# Editing a nanobody against a tissue inhibitor of metalloproteinase

The target was a tissue inhibitor of metalloproteinase from Bacteroidota.

Target sequence: MKTTITTLILLLTISIKSLACECPEYELKELDNESYEWSDLVVIGNVIKTGTNYQIEVTETLKGKIETEIIYGTITTEDGVFDGSSFFPDNKGEYLFYLKRTMKNEKAFYLYSQCLGTRPLNLESYPIPLRTDKSKPELIAETESWIDELRKRKK

Starting nanobody, numbered sequentially along the chain: QVQLVESGGGLVQAGGSLRLSCAASGFTYPIFSMRWYRQAPGKEREWVAAIYVSGGSTYYADSVKGRFTISRDNAKNTVYLQMNSLKPEDTAVYYCNVFIFTSETYPYAYWGQGTQVTVSA

Predicted complex (target, then binder):
């Protein structure tokens, strides 16, 4: 009886991990290159409202253009479909965002993917939100270097 | 259903050239990017080059930049890796890889079986 219960709990845990871990693995440089190419908009922005209807106060645009200083997040496509990979920030503060534009009732909304490189910039305060073999100090340093590269590309 | 067929591997002397090909078929979603990876004996697999279908952007690992060129035939969903100035250090199994997005935000990767490249001194 105990062995059966333990086996069932283990099987359920494995199933949950498999569903949550379907994202491809990337080297960090590869991840950031893919995220950049995927995005319509890459920004440094301050999350001022969390949750599925999050809001970002954009402080710097690294790719694309914005119409307003505050942009609106969503987790669904134009058709209202949640794909399981779109996500939302849990915490306020400054992030590097890789965003895809979607239109809802003629208003622009933005999505990001939990499988890509969107991340808080205060990484000392958060678990590493990416699948990477980098330590936190390495991730922080490489993120800063990458942002500098994106600033050079923007011209 | 999905197939990735690599070809063009072989034995070549240092300083020589090879061209790898990977034909992709059976995808029900648009291909987003096509990539080459390699794995040498006793080493971890490493990324080599990528090409993005939209815009045609290319990216290279530092170890191959200037010597390798990734390119794509849009009509045939075939990616190529032109390898020039080959070195013994380039000896590896080379893998083709294709990424799709099944929705706006959900990436999936598919892997080929690999093709051997051996560069003799």
């Amino acid at each position: 009886m105990k062995t059966t219960i333990t086996t069932l709990i283990l099987l359920l845990t494995i199933s949950i991990k498999s569903l949550a871990c379907e994202c491809p693995e990337y080297e960090l440089k590869e991840l950031d290159n893919e995220s950049y190419e995927w995005s319509d908009l890459v920004v440094i922005g301050n999350v001022i409202k969390t949750g599925t209807n999050y809001q970002i106060e954009v402080t710097e645009t690294l790719k694309g253009k914005i119409e307003t200083e505050i942009i609106y997040g969503t987790i669904t496509t134009e058709d209202g479909v949640f794909d399981g990979s779109s996500f939302f920030p849990d915490n306020k503060g400054e992030y590097l965002f890789y965003l895809k534009r979607t239109m809802k009732n003629e208003k622009a909304f933005y999505l990001y993917s939990q499988c890509l490189g969107t991340r808080p910039l205060n990484l000392e305060s958060y678990p590493i939100p990416l699948r990477t073999d980098k330590s936190k100090p390495e991730l922080i340093a490489e993120t800063e270097s990458w942002i500098d590269e994106l600033r050079k590309r923007k011209k | 259903q999905v197939q990735l067929v690599e070809s063009g591997g072989g034995l070549v002397q240092a300083g020589g050239s090879l061209r790898l090909s990977c034909a992709a078929s059976g995808f029900t979603y648009p291909i987003f990017s096509m990539r080459w990876y390699r794995q040498a004996p006793g080493k971890e697999r490493e990324w080599v080059a990528a090409i993005y279908v939209s815009g045609g952007s290319t990216y290279y690992a530092d170890s191959v930049k200037g010597r390798f060129t990734i390119s794509r035939d849009n009509a045939k969903n075939t990616v190529y890796l032109q390898m020039n100035s080959l070195k013994p250090e380039d000896t590896a199994v080379y893998y083709c890889n294709v990424f799709i997005f099944t929705s706006e935000t959900y990436p999936y990767a598919y892997w080929g079986q690999g093709t051997q490249v051996t560069v003799s001194a």

All structures and binding effects here were computed, and none was measured.

1. The first edit was Tyr106Phe, with the starting nanobody as the template. The predicted hold on the target became far looser. In the binder's CDR3, Tyr106 had hydrogen-bonded to the target's Glu22 and rested against it and Ser85. Phenylalanine kept the ring but lacked the hydroxyl, and no reliable bound structure emerged, suggesting that a polar group mattered here.

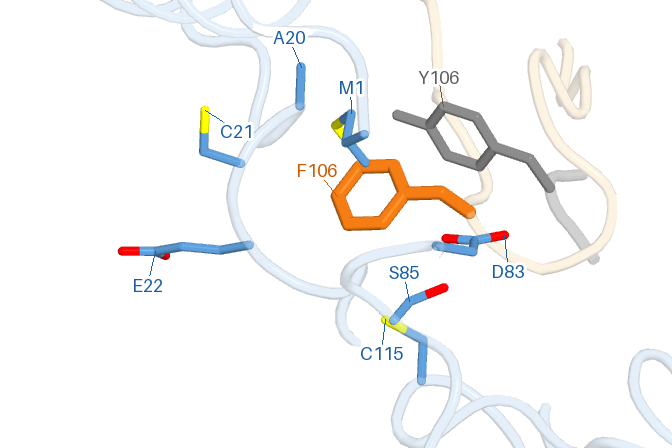
Tyr106Phe near target Glu22, Asp83 and Ser85, with the old side chain in gray, the new one in orange and target residues in blue. Dashes in these pictures mark polar contacts in a single prediction; the description keeps to bonds found in a majority of the models.

2. The Tyr52Leu/Ser103Leu variant was predicted to leave the nanobody much less able to bind. Tyr52, in CDR2, had lain against the target's Glu34 and Glu37 and hydrogen-bonded to the Glu34 backbone, while Ser103, in CDR3, had bonded to target Asp83. Leucine side chains cannot make such bonds, but with the edits combined and the complex uncertain, neither could be blamed alone.

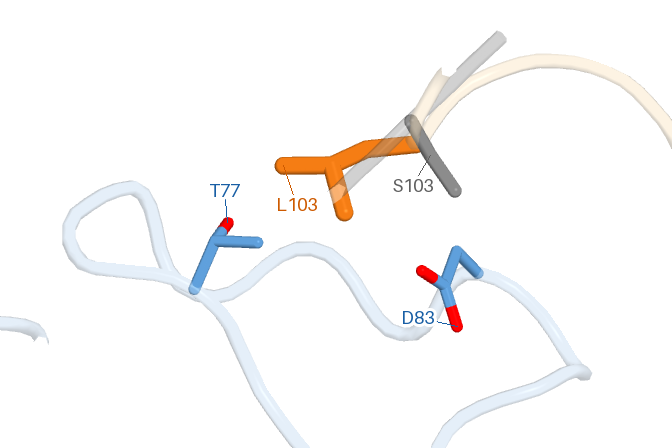
Ser103Leu beside target Thr77 and Asp83, with the variant overlaid on the template's pose.

3. Tyr52Arg was evaluated next, and its computed binding was far weaker than the template's. Arginine might seem a natural partner for the target's Glu34 and Glu37, yet the variant could not be placed with confidence. Opposite charge was apparently no substitute for the fit of the tyrosine's ring and hydroxyl.

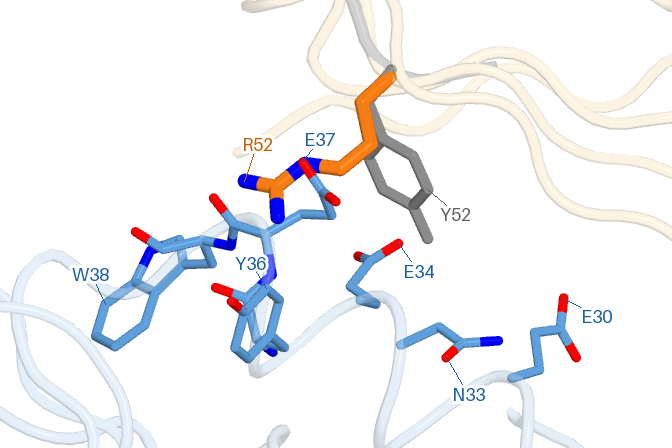
Tyr52Arg overlaid on the template's pose, near target Glu34, Glu37 and Trp38.

4. The Phe32Tyr variant was dropped, with much worse predicted binding. Phe32, in CDR1, had nestled against the target's Glu34, Glu37 and Trp38. Perhaps an added hydroxyl was hard to accommodate there, although there was no trustworthy structure of the variant to show it.

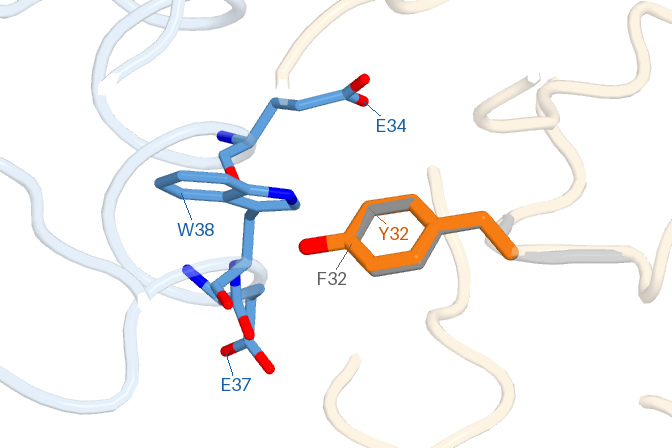
Phe32Tyr overlaid on the template's pose, beside target Glu34, Glu37 and Trp38.

5. The next edit was Tyr106Asn, and the modelled hold tightened. The binder gave up the tyrosine's contacts with target Glu22, and the smaller asparagine hydrogen-bonded to target Ser85 instead. Next door, binder Thr105 lost touch with target Trp38. Set beside the phenylalanine result, this suggested that position 106 needed hydrogen bonding more than a ring. This variant became the template.

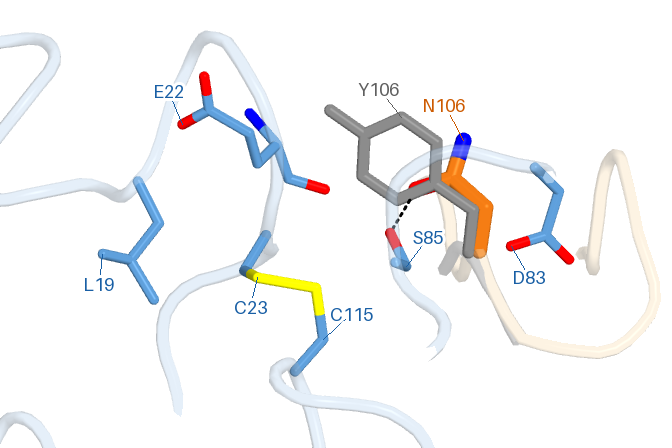
Tyr106Asn with target Glu22, Asp83 and Ser85.

6. The Ala109Asp variant was expected to be far less able to bind, and it yielded no dependable complex. Ala109, in CDR3, had made no consistent contact with the target in this template, so the contacts did not explain the loss.

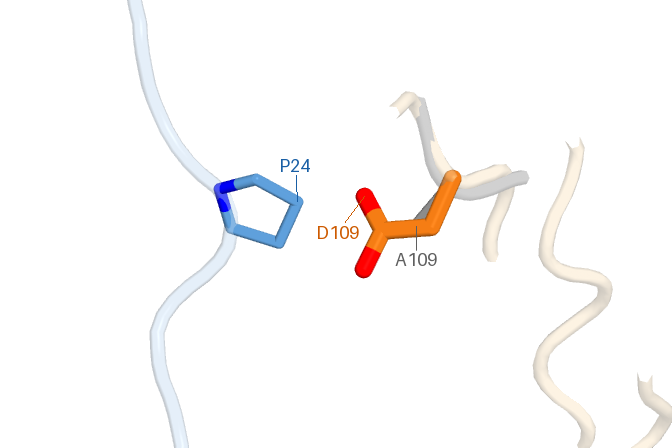
Ala109Asp near target Pro24.

7. When Phe32Asp/Thr105Val was evaluated, predicted binding fell far below the template's, and the binder's placement was uncertain. The first edit replaced a ring with a negative charge near the target's Glu34 and Glu37. The second removed the hydroxyl from a CDR3 threonine that had sat among target Asp83, Ser85, Ser86 and Ser113. Repulsion and lost hydrogen bonding were both plausible causes, but this variant could not separate them.

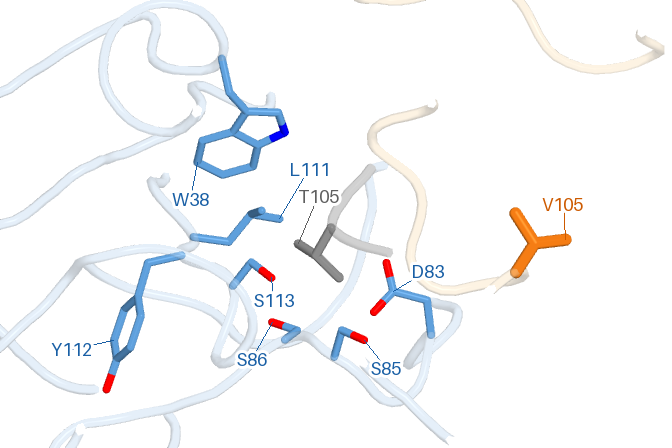
Thr105Val overlaid on the template's pose, among target Asp83, Ser85, Ser86 and Ser113.

8. The Phe32Tyr variant, now built on the Asn106 template, was dropped again for much poorer computed binding. As before, phenylalanine's packing against target Glu34, Glu37 and Trp38 gave way to an uncertain structure. The repeat supported the idea that this site had little tolerance for the hydroxyl.

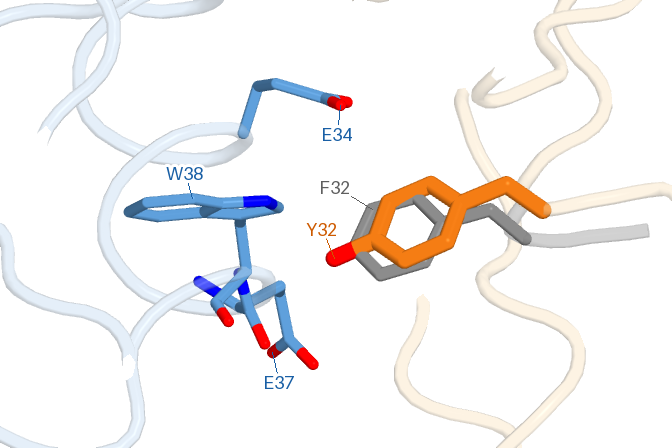
Phe32Tyr with target Glu34, Glu37 and Trp38.

9. Thr105Val was then made alone, and the predicted hold loosened. Valine, similar in shape to threonine, kept the same neighbours and the backbone hydrogen bond to target Ser113, and also touched target Trp38 and Leu111. However, the hydrogen bonds to target Asp83 and the Ser86 backbone disappeared. The extra nonpolar contact seemed not to repay that loss, and threonine stayed.

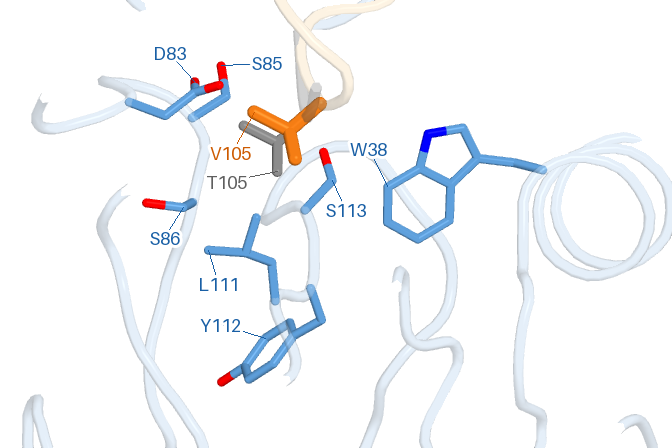
Thr105Val among target Trp38, Asp83, Ser86, Leu111 and Ser113.

10. The Phe99Leu variant was predicted to leave the nanobody far better able to bind. In CDR3, Phe99 had leaned on the target's Pro24 and Tyr26, whereas leucine met Tyr26 and Glu34. Binder Ala109 now reached target Pro24, while binder Arg35 lost its packing against target Glu30 and its salt bridge to Glu34. The smaller, branched side chain may have let the surfaces settle together more comfortably, though the contacts alone did not account for so large a gain. This variant, carrying Leu99 and Asn106, became the template.

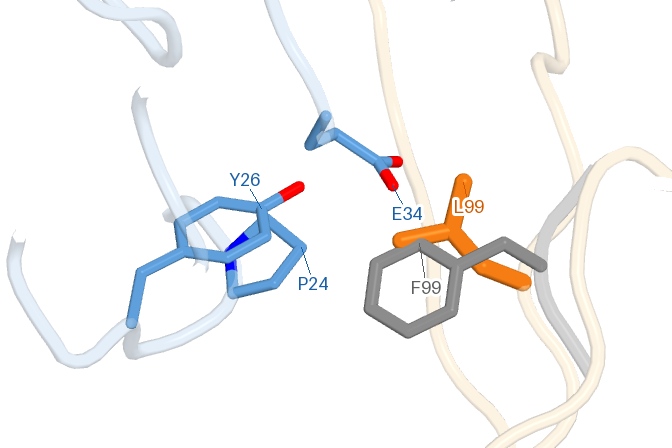
Phe99Leu with target Pro24, Tyr26 and Glu34.

11. Tyr52Arg was evaluated on this new template, and modelled binding weakened. Arginine still touched target Glu37 but lost all of the tyrosine's contacts with Glu34. Binder Phe32 and Leu99 also parted from Glu34, and binder Tyr59 lost its hydrogen bond to target Arg153. New polar links, from binder Ser33 to target Glu34 and from binder Tyr37 and Arg45 to target Glu25, apparently did not compensate. Tyr52, which probably helped seat the surrounding residues, was retained.

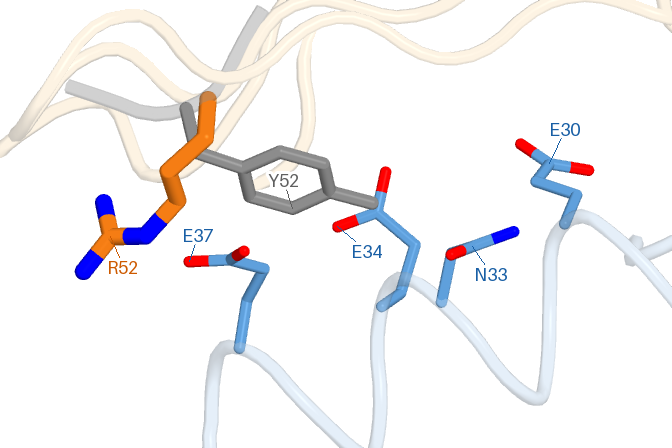
Tyr52Arg with target Glu30, Asn33, Glu34 and Glu37.

12. The Ala109Asp variant, remade with Leu99 present, brought no real gain or loss in predicted binding and was not carried forward. Aspartate touched target Pro24 just as alanine had, and binder Trp47 picked up contact with target Lys29. The same edit had been very costly before Phe99Leu, so tolerance at this position seemed to depend on the rest of the loop.

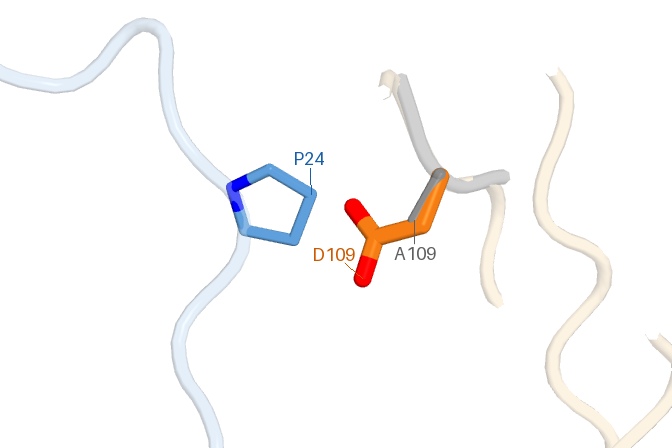
Ala109Asp beside target Pro24.

13. The edit Thr105Val was repeated on the Leu99 template, and the computed hold was again looser. Valine added contact with target Trp38 but forfeited hydrogen bonds to Asp83 and the backbones of Ser85 and Ser86. Binder Glu104 also lost its backbone bond to Asp83. Farther away, the backbone of binder Tyr60 bonded to target Lys29, and binder Glu44 came near the like-charged target Asp133. On both templates, the missing hydroxyl was the likeliest cause.

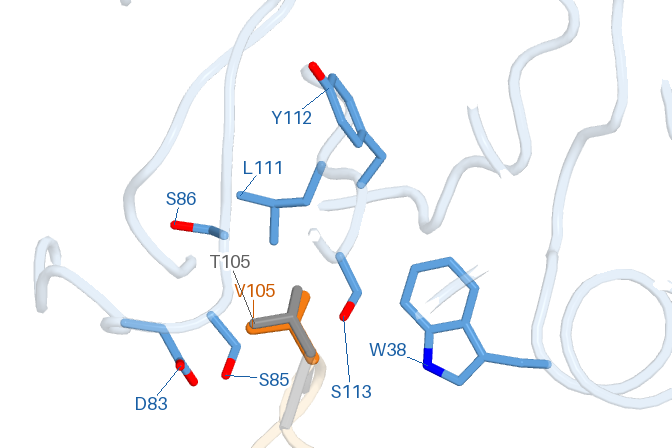
Thr105Val with target Trp38, Asp83, Ser85 and Ser86.

14. The Ile100Val/Asn106Arg variant was expected to be better able to bind, and it became the template. Arg106 exchanged asparagine's hydrogen bond to target Ser85 for packing against that residue, and formed a salt bridge with target Glu22. Binder position 100, also in CDR3, made no persistent target contact before or after. The long, positive side chain offered the more visible explanation, but neither edit was tested alone.

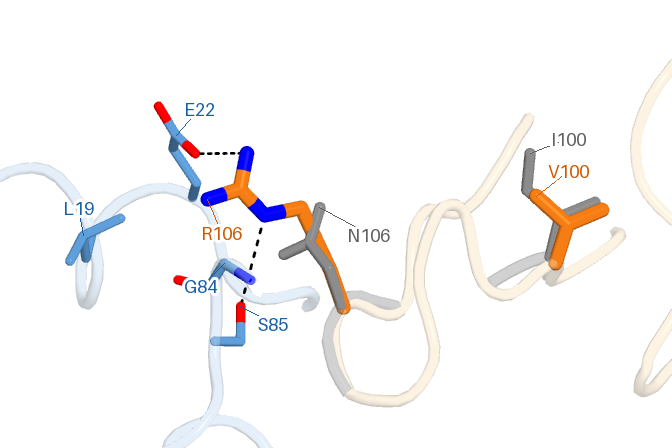
Ile100Val/Asn106Arg with target Glu22, Gly84 and Ser85.

15. Glu104Leu was evaluated, and the variant was predicted to bind about as strongly as the template, which stayed unchanged. This CDR3 residue hydrogen-bonded to target Trp38 and Asp83 through its backbone, and leucine preserved those bonds. Its added contact with target Lys100 and Leu111 brought no clear benefit, suggesting that the main chain did the important work.

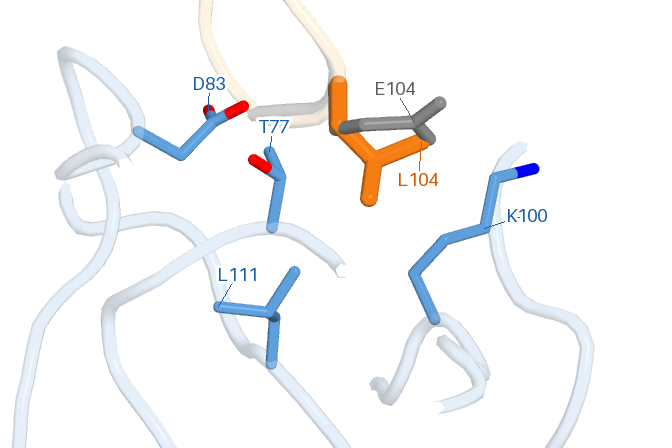
Glu104Leu with target Asp83, Lys100 and Leu111.

16. The Tyr52Asn/Phe101Gln variant was dropped, with far worse predicted binding and no reliable structure. Binder Tyr52 had covered target Glu34 and Glu37, and Phe101, in CDR3, had rested on target Trp38 and Leu116. Smaller polar amides probably could not replace those aromatic surfaces, although each edit's share of the loss remained unknown.

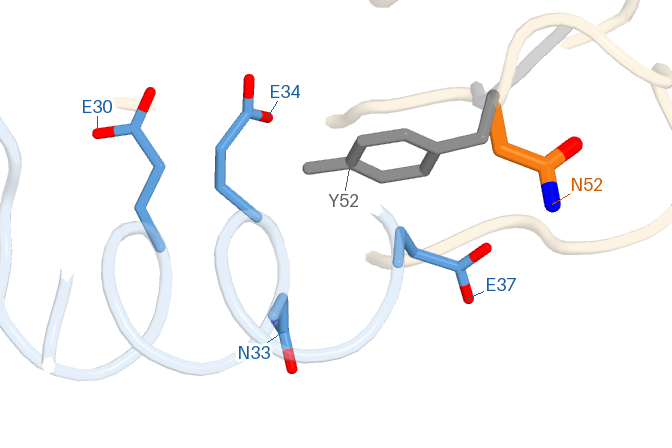
Tyr52Asn overlaid on the template's pose, near target Asn33, Glu34 and Glu37.

The best design overall was variant 14, which differed from the start by Phe99Leu/Ile100Val/Tyr106Arg. Its interface was modelled with confidence, and its predicted binding was far better than the starting nanobody's.

Final sequence: QVQLVESGGGLVQAGGSLRLSCAASGFTYPIFSMRWYRQAPGKEREWVAAIYVSGGSTYYADSVKGRFTISRDNAKNTVYLQMNSLKPEDTAVYYCNVLVFTSETRPYAYWGQGTQVTVSA

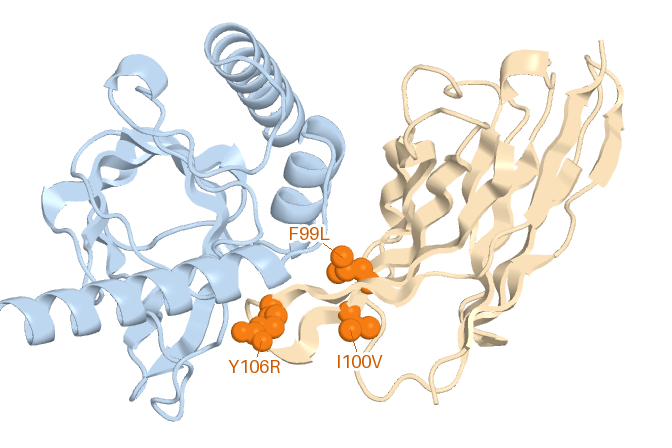
The whole final complex, with the target in pale blue, the binder in pale orange and the side chains changed by Phe99Leu/Ile100Val/Tyr106Arg as orange spheres.

So what did this target want from a binder? Along its acidic helix, the predictions favored aromatic residues: binder Phe32 and Tyr52 against target Glu34 and Glu37, with Phe32 and Phe101 against Trp38, though Phe101 was never edited alone. Around them lay contacts that no edit tested, from binder Arg35 and Tyr37 to target Glu30, Trp47 to target Glu27, Ser57 and Tyr59 to target Glu37, and Asp62 to target Lys29.

In CDR3, the predictions favored leucine over phenylalanine at 99, and threonine at 105 to hydrogen-bond with the target's loop from Asp83 to Ser86. At 106 they favored a polar side chain, with the best result coming from arginine, paired with target Glu22 and introduced alongside binder Val100. Position 104 accepted either glutamate or leucine, while aspartate at 109 was tolerated only with Leu99 present. The edits to avoid, by these predictions, were adding a hydroxyl to Phe32, replacing Tyr52 even with a complementary charge, and removing the polar group at 105 or 106.